# Fitting a nanobody to a Sel1 repeat protein

The chemical problem at this site was a mixed surface: leucine, valine, methionine and aromatic side chains lay beside acids, an arginine and a glutamine. A binder had to cover the nonpolar groups while leaving the polar ones with partners or water. The target was a Sel1 repeat family protein from Jiella, possibly a single domain of it, and the binder was a 118-residue nanobody. All structures and outcomes here were computed, so every statement about binding is a prediction.

Target sequence: MDIQGFLASVENGGAYVEADLLVDLGMRAALGRDGGVDLVSAHMYFNLADRKGAAGAAVYRQDVAQQMTRAEIVQALKAARHWLSLH

Starting nanobody: QVQLVETGGGLVQPGGSLKLSCAASGSTSGINLMGWYRQAPGKQRELVATMLSRIIEDSEDSVKGRFTISRDNAKNTVYLQMNSLKPEDTAVYYCNALVRGSGYYDYWGQGTQVTVSS

Modelled complex:
């Protein structure tokens, strides 16, 4: 499933598959697979995955955070909060 | 400015192993991703494996299970352990560092030849 299909699935509440897919989205963002490195999105996805119980997601989030500014981390936390308000 | 120097290439028989190393020097504090690309004659340069800093990494499907990327951040060095080598792995292997400043900038090593042949 591509990123577009995953996002549509998340909107429809595929919760347990979502945790693994959120980790995959975080990995793609951190490694620049989909148009360049995006640490803010990576942090957001790993945060959301962690909240859904994906083992290891917090460690991935911390790995990304080591390269982020404080402002970027705040931005990522706001993005995760916004995501949760929509779903 | 970042300089990258690859070592560890060579001639190896099918099924053999090699370990590539790439040391980064210069302004290394901004290094984001480090990784390996390869280019076989007549083909486009293709990604082999990349790694963020500690545990976030990925590799191309064709090398999964055979190649392992690792980093020693204290030495600003990235490694590629290549096992179960096949003739189709023959290529020049290039180290890459993605460096974060006002944007993201790629730096490349000179490349090291890997030849897998009987």
């Amino acid at each position: 499933m591509d990123i577009q299909g995953f996002l549509a699935s998340v909107e429809n509440g595929g919760a347990y598959v979502e945790a693994d897919l959120l980790v995959d989205l975080g990995m793609r963002a951190a490694l620049g697979r989909d148009g360049g490195v995006d640490l803010v999105s990576a942090h957001m996805y790993f945060n959301l995955a962690d909240r859904k119980g994906a083992a290891g997601a917090a460690v991935y989030r911390q790995d990304v955070a080591q390269q982020m500014t404080r402002a970027e981390i705040v931005q990522a936390l706001k993005a995760a909060r916004h995501w949760l308000s929509l779903h | 400015q970042v300089q990258l120097v690859e070592t560890g290439g060579g001639l190896v028989q099918p099924g053999g192993s090699l370990k590539l190393s790439c040391a980064a020097s210069g302004s290394t504090s901004g290094i984001n991703l480090m990784g390996w690309y390869r280019q076989a004659p007549g083909k486009q340069r293709e990604l082999v494996a990349t790694m963020l800093s500690r545990i976030i990494e990925d590799s191309e499907d064709s090398v999964k299970g055979r190649f392992t990327i690792s980093r020693d951040n204290a030495k600003n060095t990235v490694y590629l352990q290549m096992n179960s080598l096949k003739p189709e792995d023959t290529a020049v292997y290039y180290c890459n560092a993605l460096v974060r400043g006002s944007g993201y900038y790629d730096y490349w090593g000179q490349g090291t030849q890997v030849t897998v042949s009987s």

Numbering runs sequentially along each chain, not by an antibody scheme. All substitutions were in the binder, and each variant was built on and compared with the running best.

## S53H

S53H was predicted to be severely damaging. The binder's CDR2 serine had hydrogen-bonded to target D63, and the histidine variant had no reliable pose. The ring may have been too large for this spot.

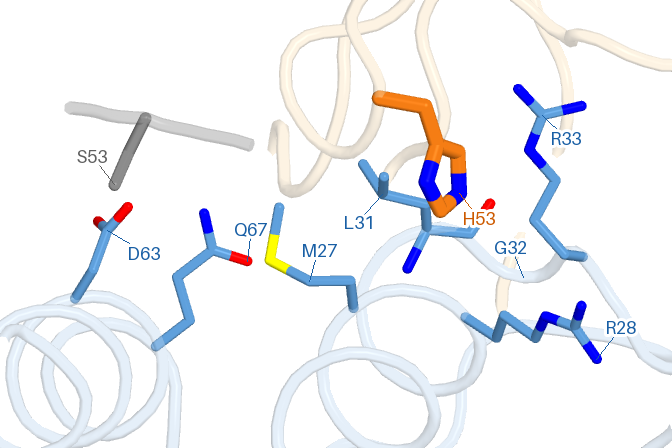
S53H laid onto the earlier pose near target D63 and Q67, with the old side chain gray, the new one orange and target residues blue. Dashes in these pictures mark polar contacts in a single prediction; the discussion ignores those that don't recur across predictions.

## I56V and L98F

I56V with L98F came out far behind in the prediction. Binder I56, in CDR2, had nestled against target M27, A30, L31, F46, Y60 and D63, while L98, in CDR3, had met target V37. No dependable pose emerged, and either shrinking the first or enlarging the second could have been responsible.

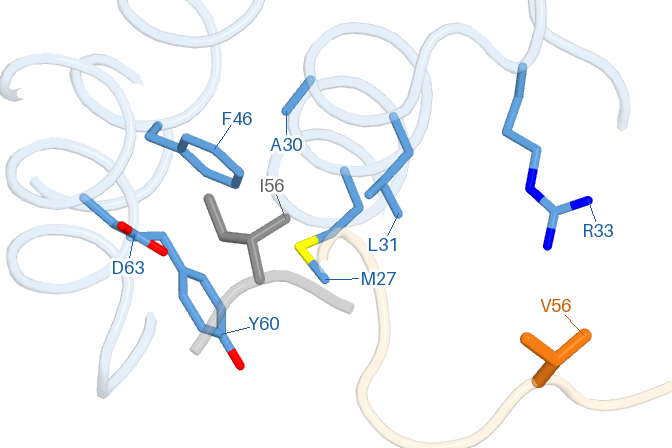
I56V laid onto the earlier pose among target M27, L31, F46 and Y60.

## S59D

S59D ranked much lower. This CDR2 serine had made no lasting contact with the target, so the contacts did not explain why the variant could not be placed reliably.

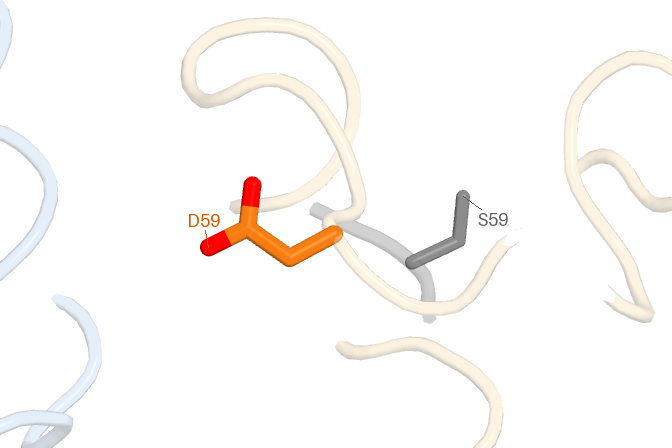
S59D laid onto the earlier pose, with no target residue close enough to draw.

## D58Y

D58Y was predicted to be advantageous and became the running best. In CDR2, a salt bridge to target R33 gave way to tyrosine packing against that arginine. An aromatic face can cover an arginine's flat tip and aliphatic stem, which may have outweighed an exposed ion pair.

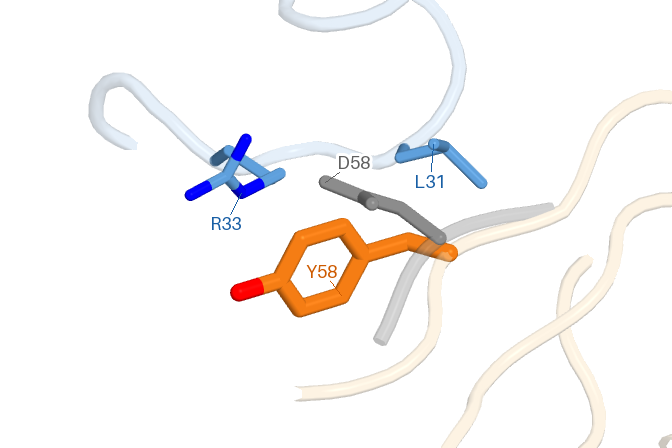
D58Y beside target L31 and R33.

## L33I and I56L

L33I with I56L ranked lower. Binder position 33, in CDR1, kept target L31 but lost V37, while position 56 kept target M27, F46 and Y60 but lost side-chain packing with A30, L31 and D63. Both swaps were between isomers, suggesting that shape mattered at one or both positions.

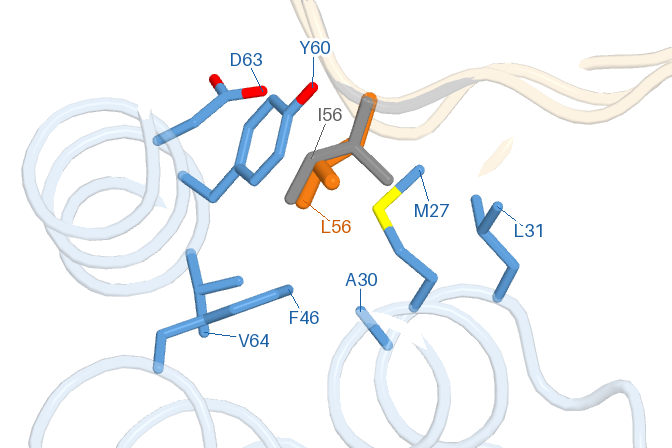
I56L among target M27, L31, F46 and Y60.

## E57Q

E57Q came out ahead in the prediction and was carried forward. The CDR2 glutamate had only grazed target M27 and L31, and glutamine grazed L31 alone. Binder T50 gained contact with target L31, but other CDR2 contacts lapsed. Removing a charge beside nonpolar groups may have helped, though the contacts gave no clear explanation.

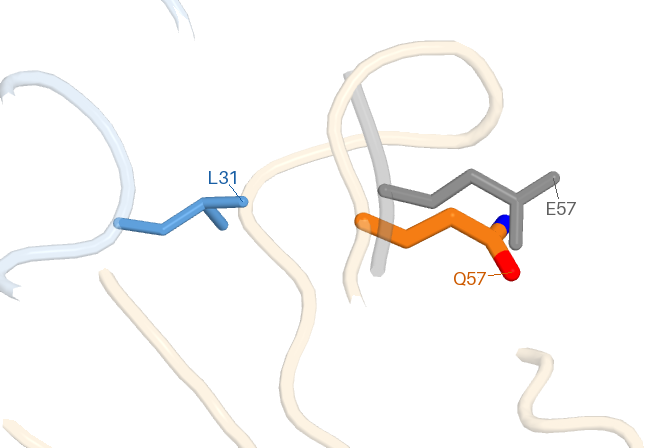
E57Q near target L31.

## T50I and Y104L

Together, T50I and Y104L ranked lower. Isoleucine at CDR2 position 50 met target L31 as threonine had, while leucine in CDR3 scarcely reached target V37, on which the tyrosine had rested. That weakened contact was a possible cause.

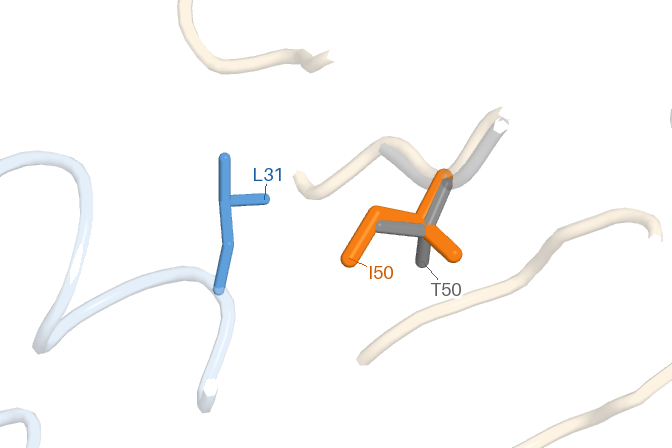
T50I beside target L31.

## L33R and L52H

The pair L33R and L52H fell far behind in the prediction. Binder R33 hydrogen-bonded to the backbone of target L31 but lost V37, and H52 in CDR2 added target D63 and V64 to leucine's contact with Q67. Placing polar groups against nonpolar surface may have cost more than the new contacts returned.

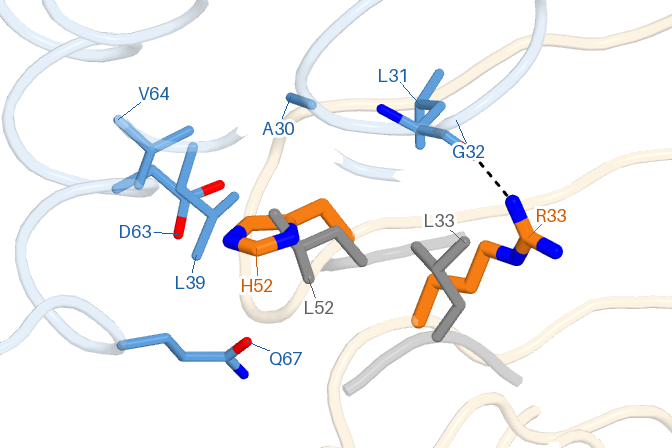
L52H and L33R near target L31, D63, V64 and Q67.

## I55S

I55S ranked higher and became the running best. The CDR2 isoleucine had lain against target V59, Y60 and D63, whereas serine kept only Y60. Binder L52 regained target V64 and S53 settled against target D63, although T50 and I56 each gave up some packing. A smaller side chain perhaps let the loop sit more comfortably.

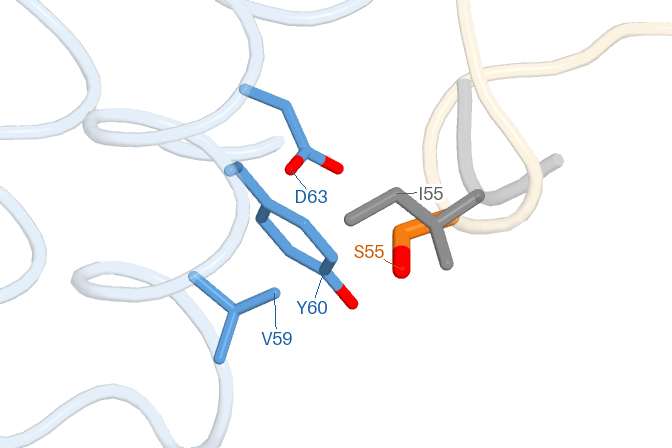
I55S beside target V59, Y60 and D63.

## Y58E

Y58E came out behind in the prediction. Glutamate restored the salt bridge to target R33 and also touched target L31. With both acids now trailing tyrosine, aromatic packing appeared to suit this arginine better than charge pairing.

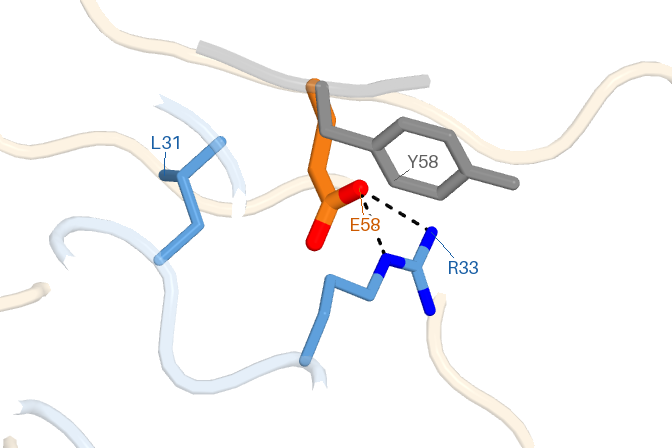
Y58E beside target L31 and R33.

## S53E and Y104L

S53E with Y104L was predicted to be highly damaging. Binder E53 traded serine's hydrogen bond to target D63 for one to target Q67, and L104 again hardly reached target V37. An acid pressed against D63 could have been repelled, even though binder S55 now hydrogen-bonded to that aspartate.

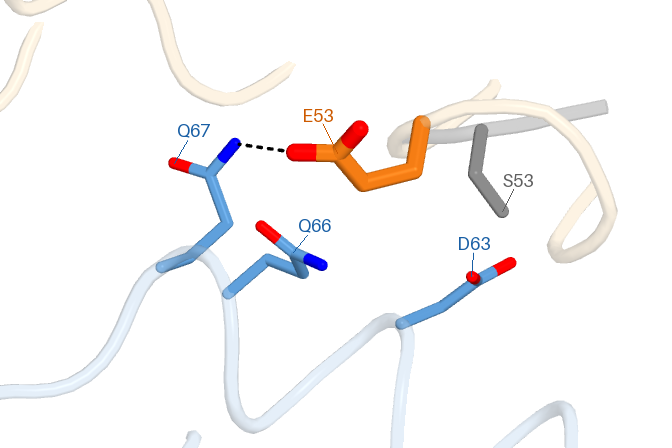
S53E near target D63, Q66 and Q67.

## I31T and S55M

I31T with S55M ranked much lower. Binder position 31, in CDR1, lost its faint touch on target Q67, and methionine met only target Y60, as serine had. The packing that binder L52 and S53 had gained with I55S disappeared. Bulk at position 55 may again have hindered the loop, but the two effects could not be separated.

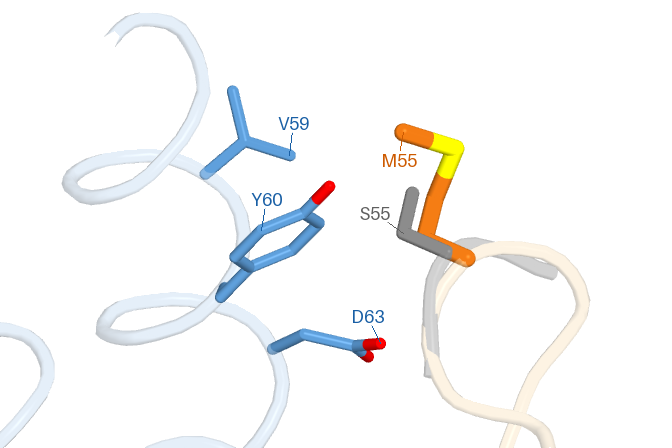
S55M beside target V59, Y60 and D63.

## Y104L

On its own, Y104L ranked lower. Leucine only brushed target V37, and a new contact between binder R100 and target L39 did not compensate. Tyrosine's longer reach probably mattered. This loss could account for the result with T50I, while the larger fall with S53E suggested that the glutamate carried its own cost.

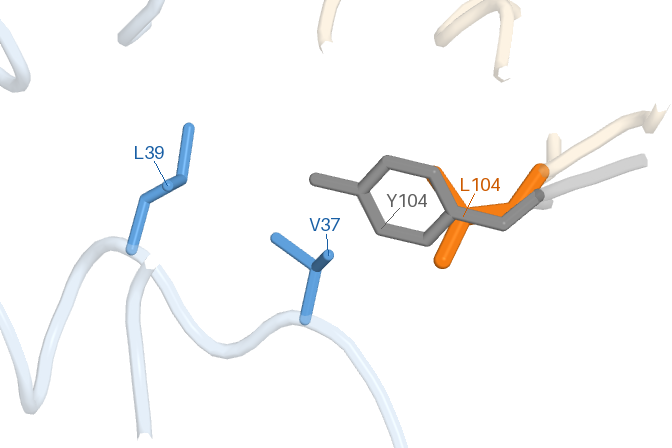
Y104L near target V37 and L39.

## I31R

I31R came out behind in the prediction. Arginine turned a glancing contact with target Q67 into packing and a backbone hydrogen bond. However, binder N32 lost its hydrogen bond to that glutamine and binder L33 left target V37, so one gain seemed to have displaced neighboring contacts.

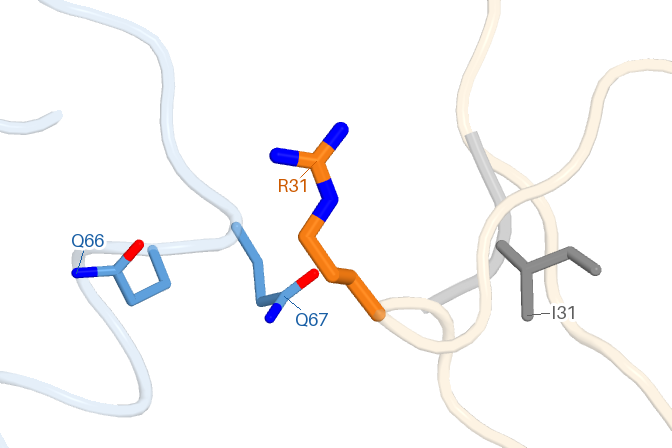
I31R near target Q66 and Q67, with the old binder laid onto the new pose.

## S53K

S53K was predicted to be strongly damaging. Despite its positive charge, lysine formed no salt bridge with target D63; it lay against target Q67, and serine's hydrogen bond was gone. Histidine, glutamate and lysine variants had all ranked far lower, pointing to size and hydrogen-bond geometry more than charge.

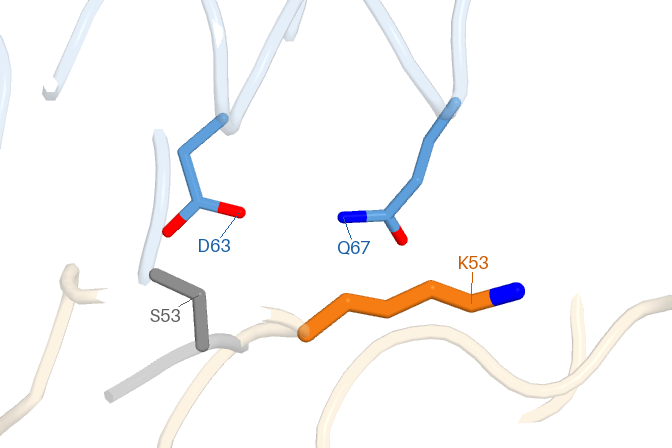
S53K near target D63 and Q67.

## Q57N

Q57N was predicted to be tolerated, ranking about level, and Q57 was retained. Both amides merely skimmed target L31, so side-chain length seemed to matter little between them.

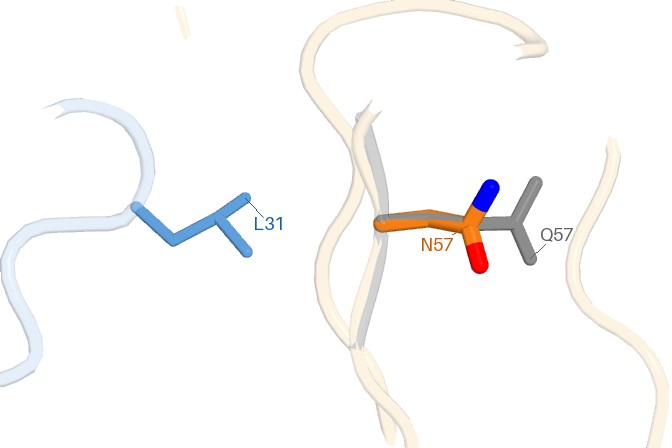
Q57N near target L31.

## L33V

L33V ranked lower. The shorter valine held target L31 but missed V37, as isoleucine and arginine had at this position. Binder L98 also lost target V37 and I56 lost target F46, suggesting that the disturbance spread across the interface.

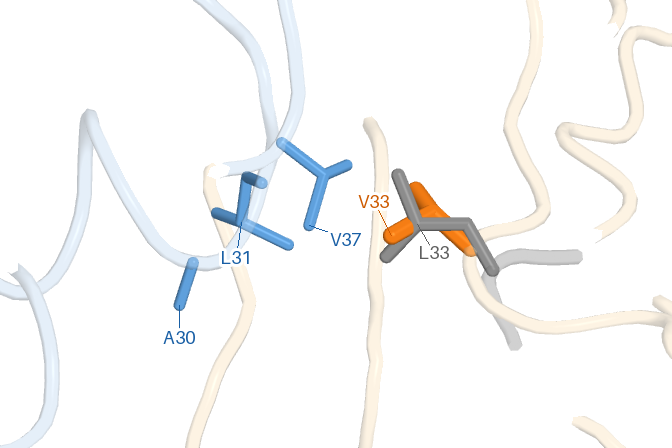
L33V near target A30, L31 and V37.

## Y58V

Y58V came out far behind in the prediction, with no trustworthy pose. Valine offered neither tyrosine's broad face nor an acid's charge to target R33, so hydrophobicity alone was apparently insufficient.

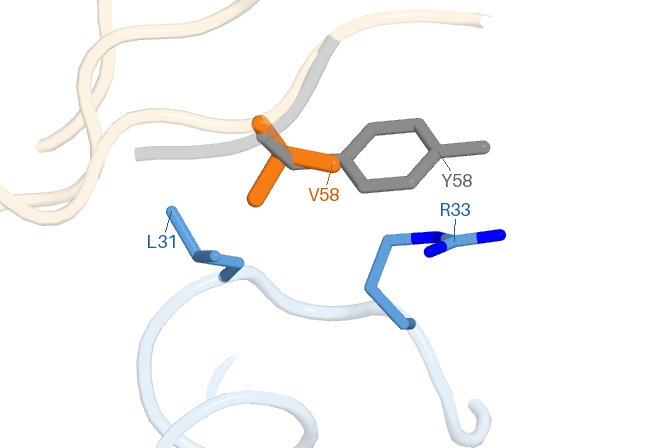
Y58V laid onto the earlier pose near target L31 and R33.

## N32L and R100K

N32L with R100K ranked higher and became the running best. In CDR1, leucine exchanged a hydrogen bond to target Q67 for packing on target V37, L39 and Q67. In CDR3, lysine kept the salt bridge to target E72, lost the hydrogen bond to Q67's backbone and met L39. Binder L33 released target V37, which L32 now covered, and binder L52 shifted from target V64 and Q67 to D63. Broader nonpolar coverage plausibly helped, but neither substitution was tested alone.

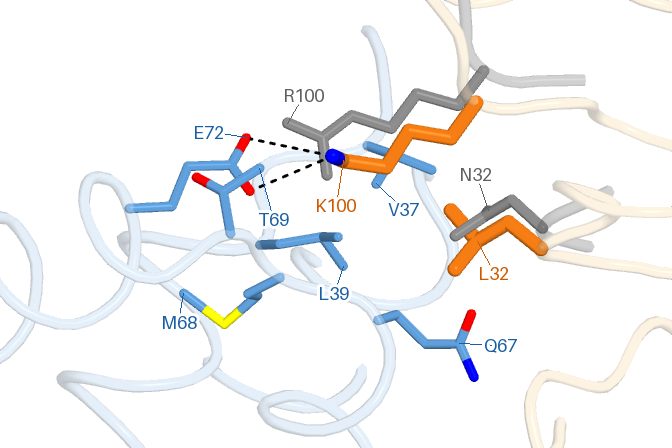
R100K and N32L near target V37, L39, Q67 and E72.

## What this target wants from a binder

The best design carried N32L, I55S, E57Q, D58Y and R100K. It ranked far above the start, and its interface was modeled with confidence.

Final nanobody: QVQLVETGGGLVQPGGSLKLSCAASGSTSGILLMGWYRQAPGKQRELVATMLSRSIQYSEDSVKGRFTISRDNAKNTVYLQMNSLKPEDTAVYYCNALVKGSGYYDYWGQGTQVTVSS

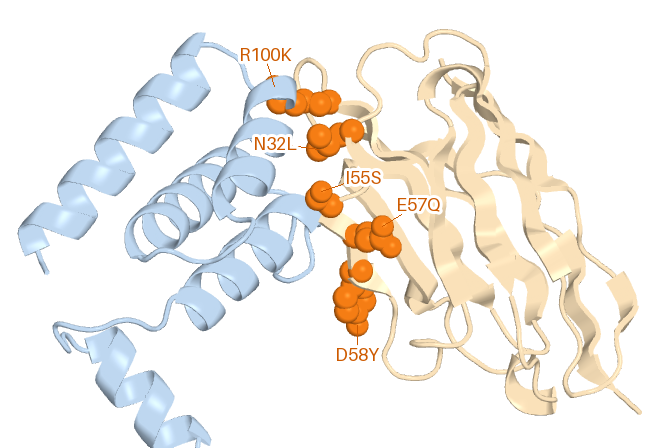
The final complex, with the target pale blue, the binder pale orange and the side chains that differ from the start as orange spheres.

The predictions favored nonpolar coverage of two target patches. Binder I56 lay against target M27, L31, F46 and Y60, with binder L33 and T50 also covering L31. Binder L32, L98 and Y104 surrounded target V37, with L32 extending to L39. Leucine at 33 and tyrosine at 104 each outranked a smaller replacement, and isoleucine at 56 was the safest choice, although it was only changed in pairs.

At the polar positions, the predictions favored binder S53 hydrogen-bonded to target D63, a small serine at 55, a neutral amide at 57 and tyrosine at 58 against target R33. A basic residue at 100 maintained the salt bridge to target E72.

They disfavored large side chains at binder position 53, acids or valine at 58, aspartate at 59 and arginine at 31. A new hydrogen bond or salt bridge was no guarantee of a better prediction, especially when it displaced existing packing.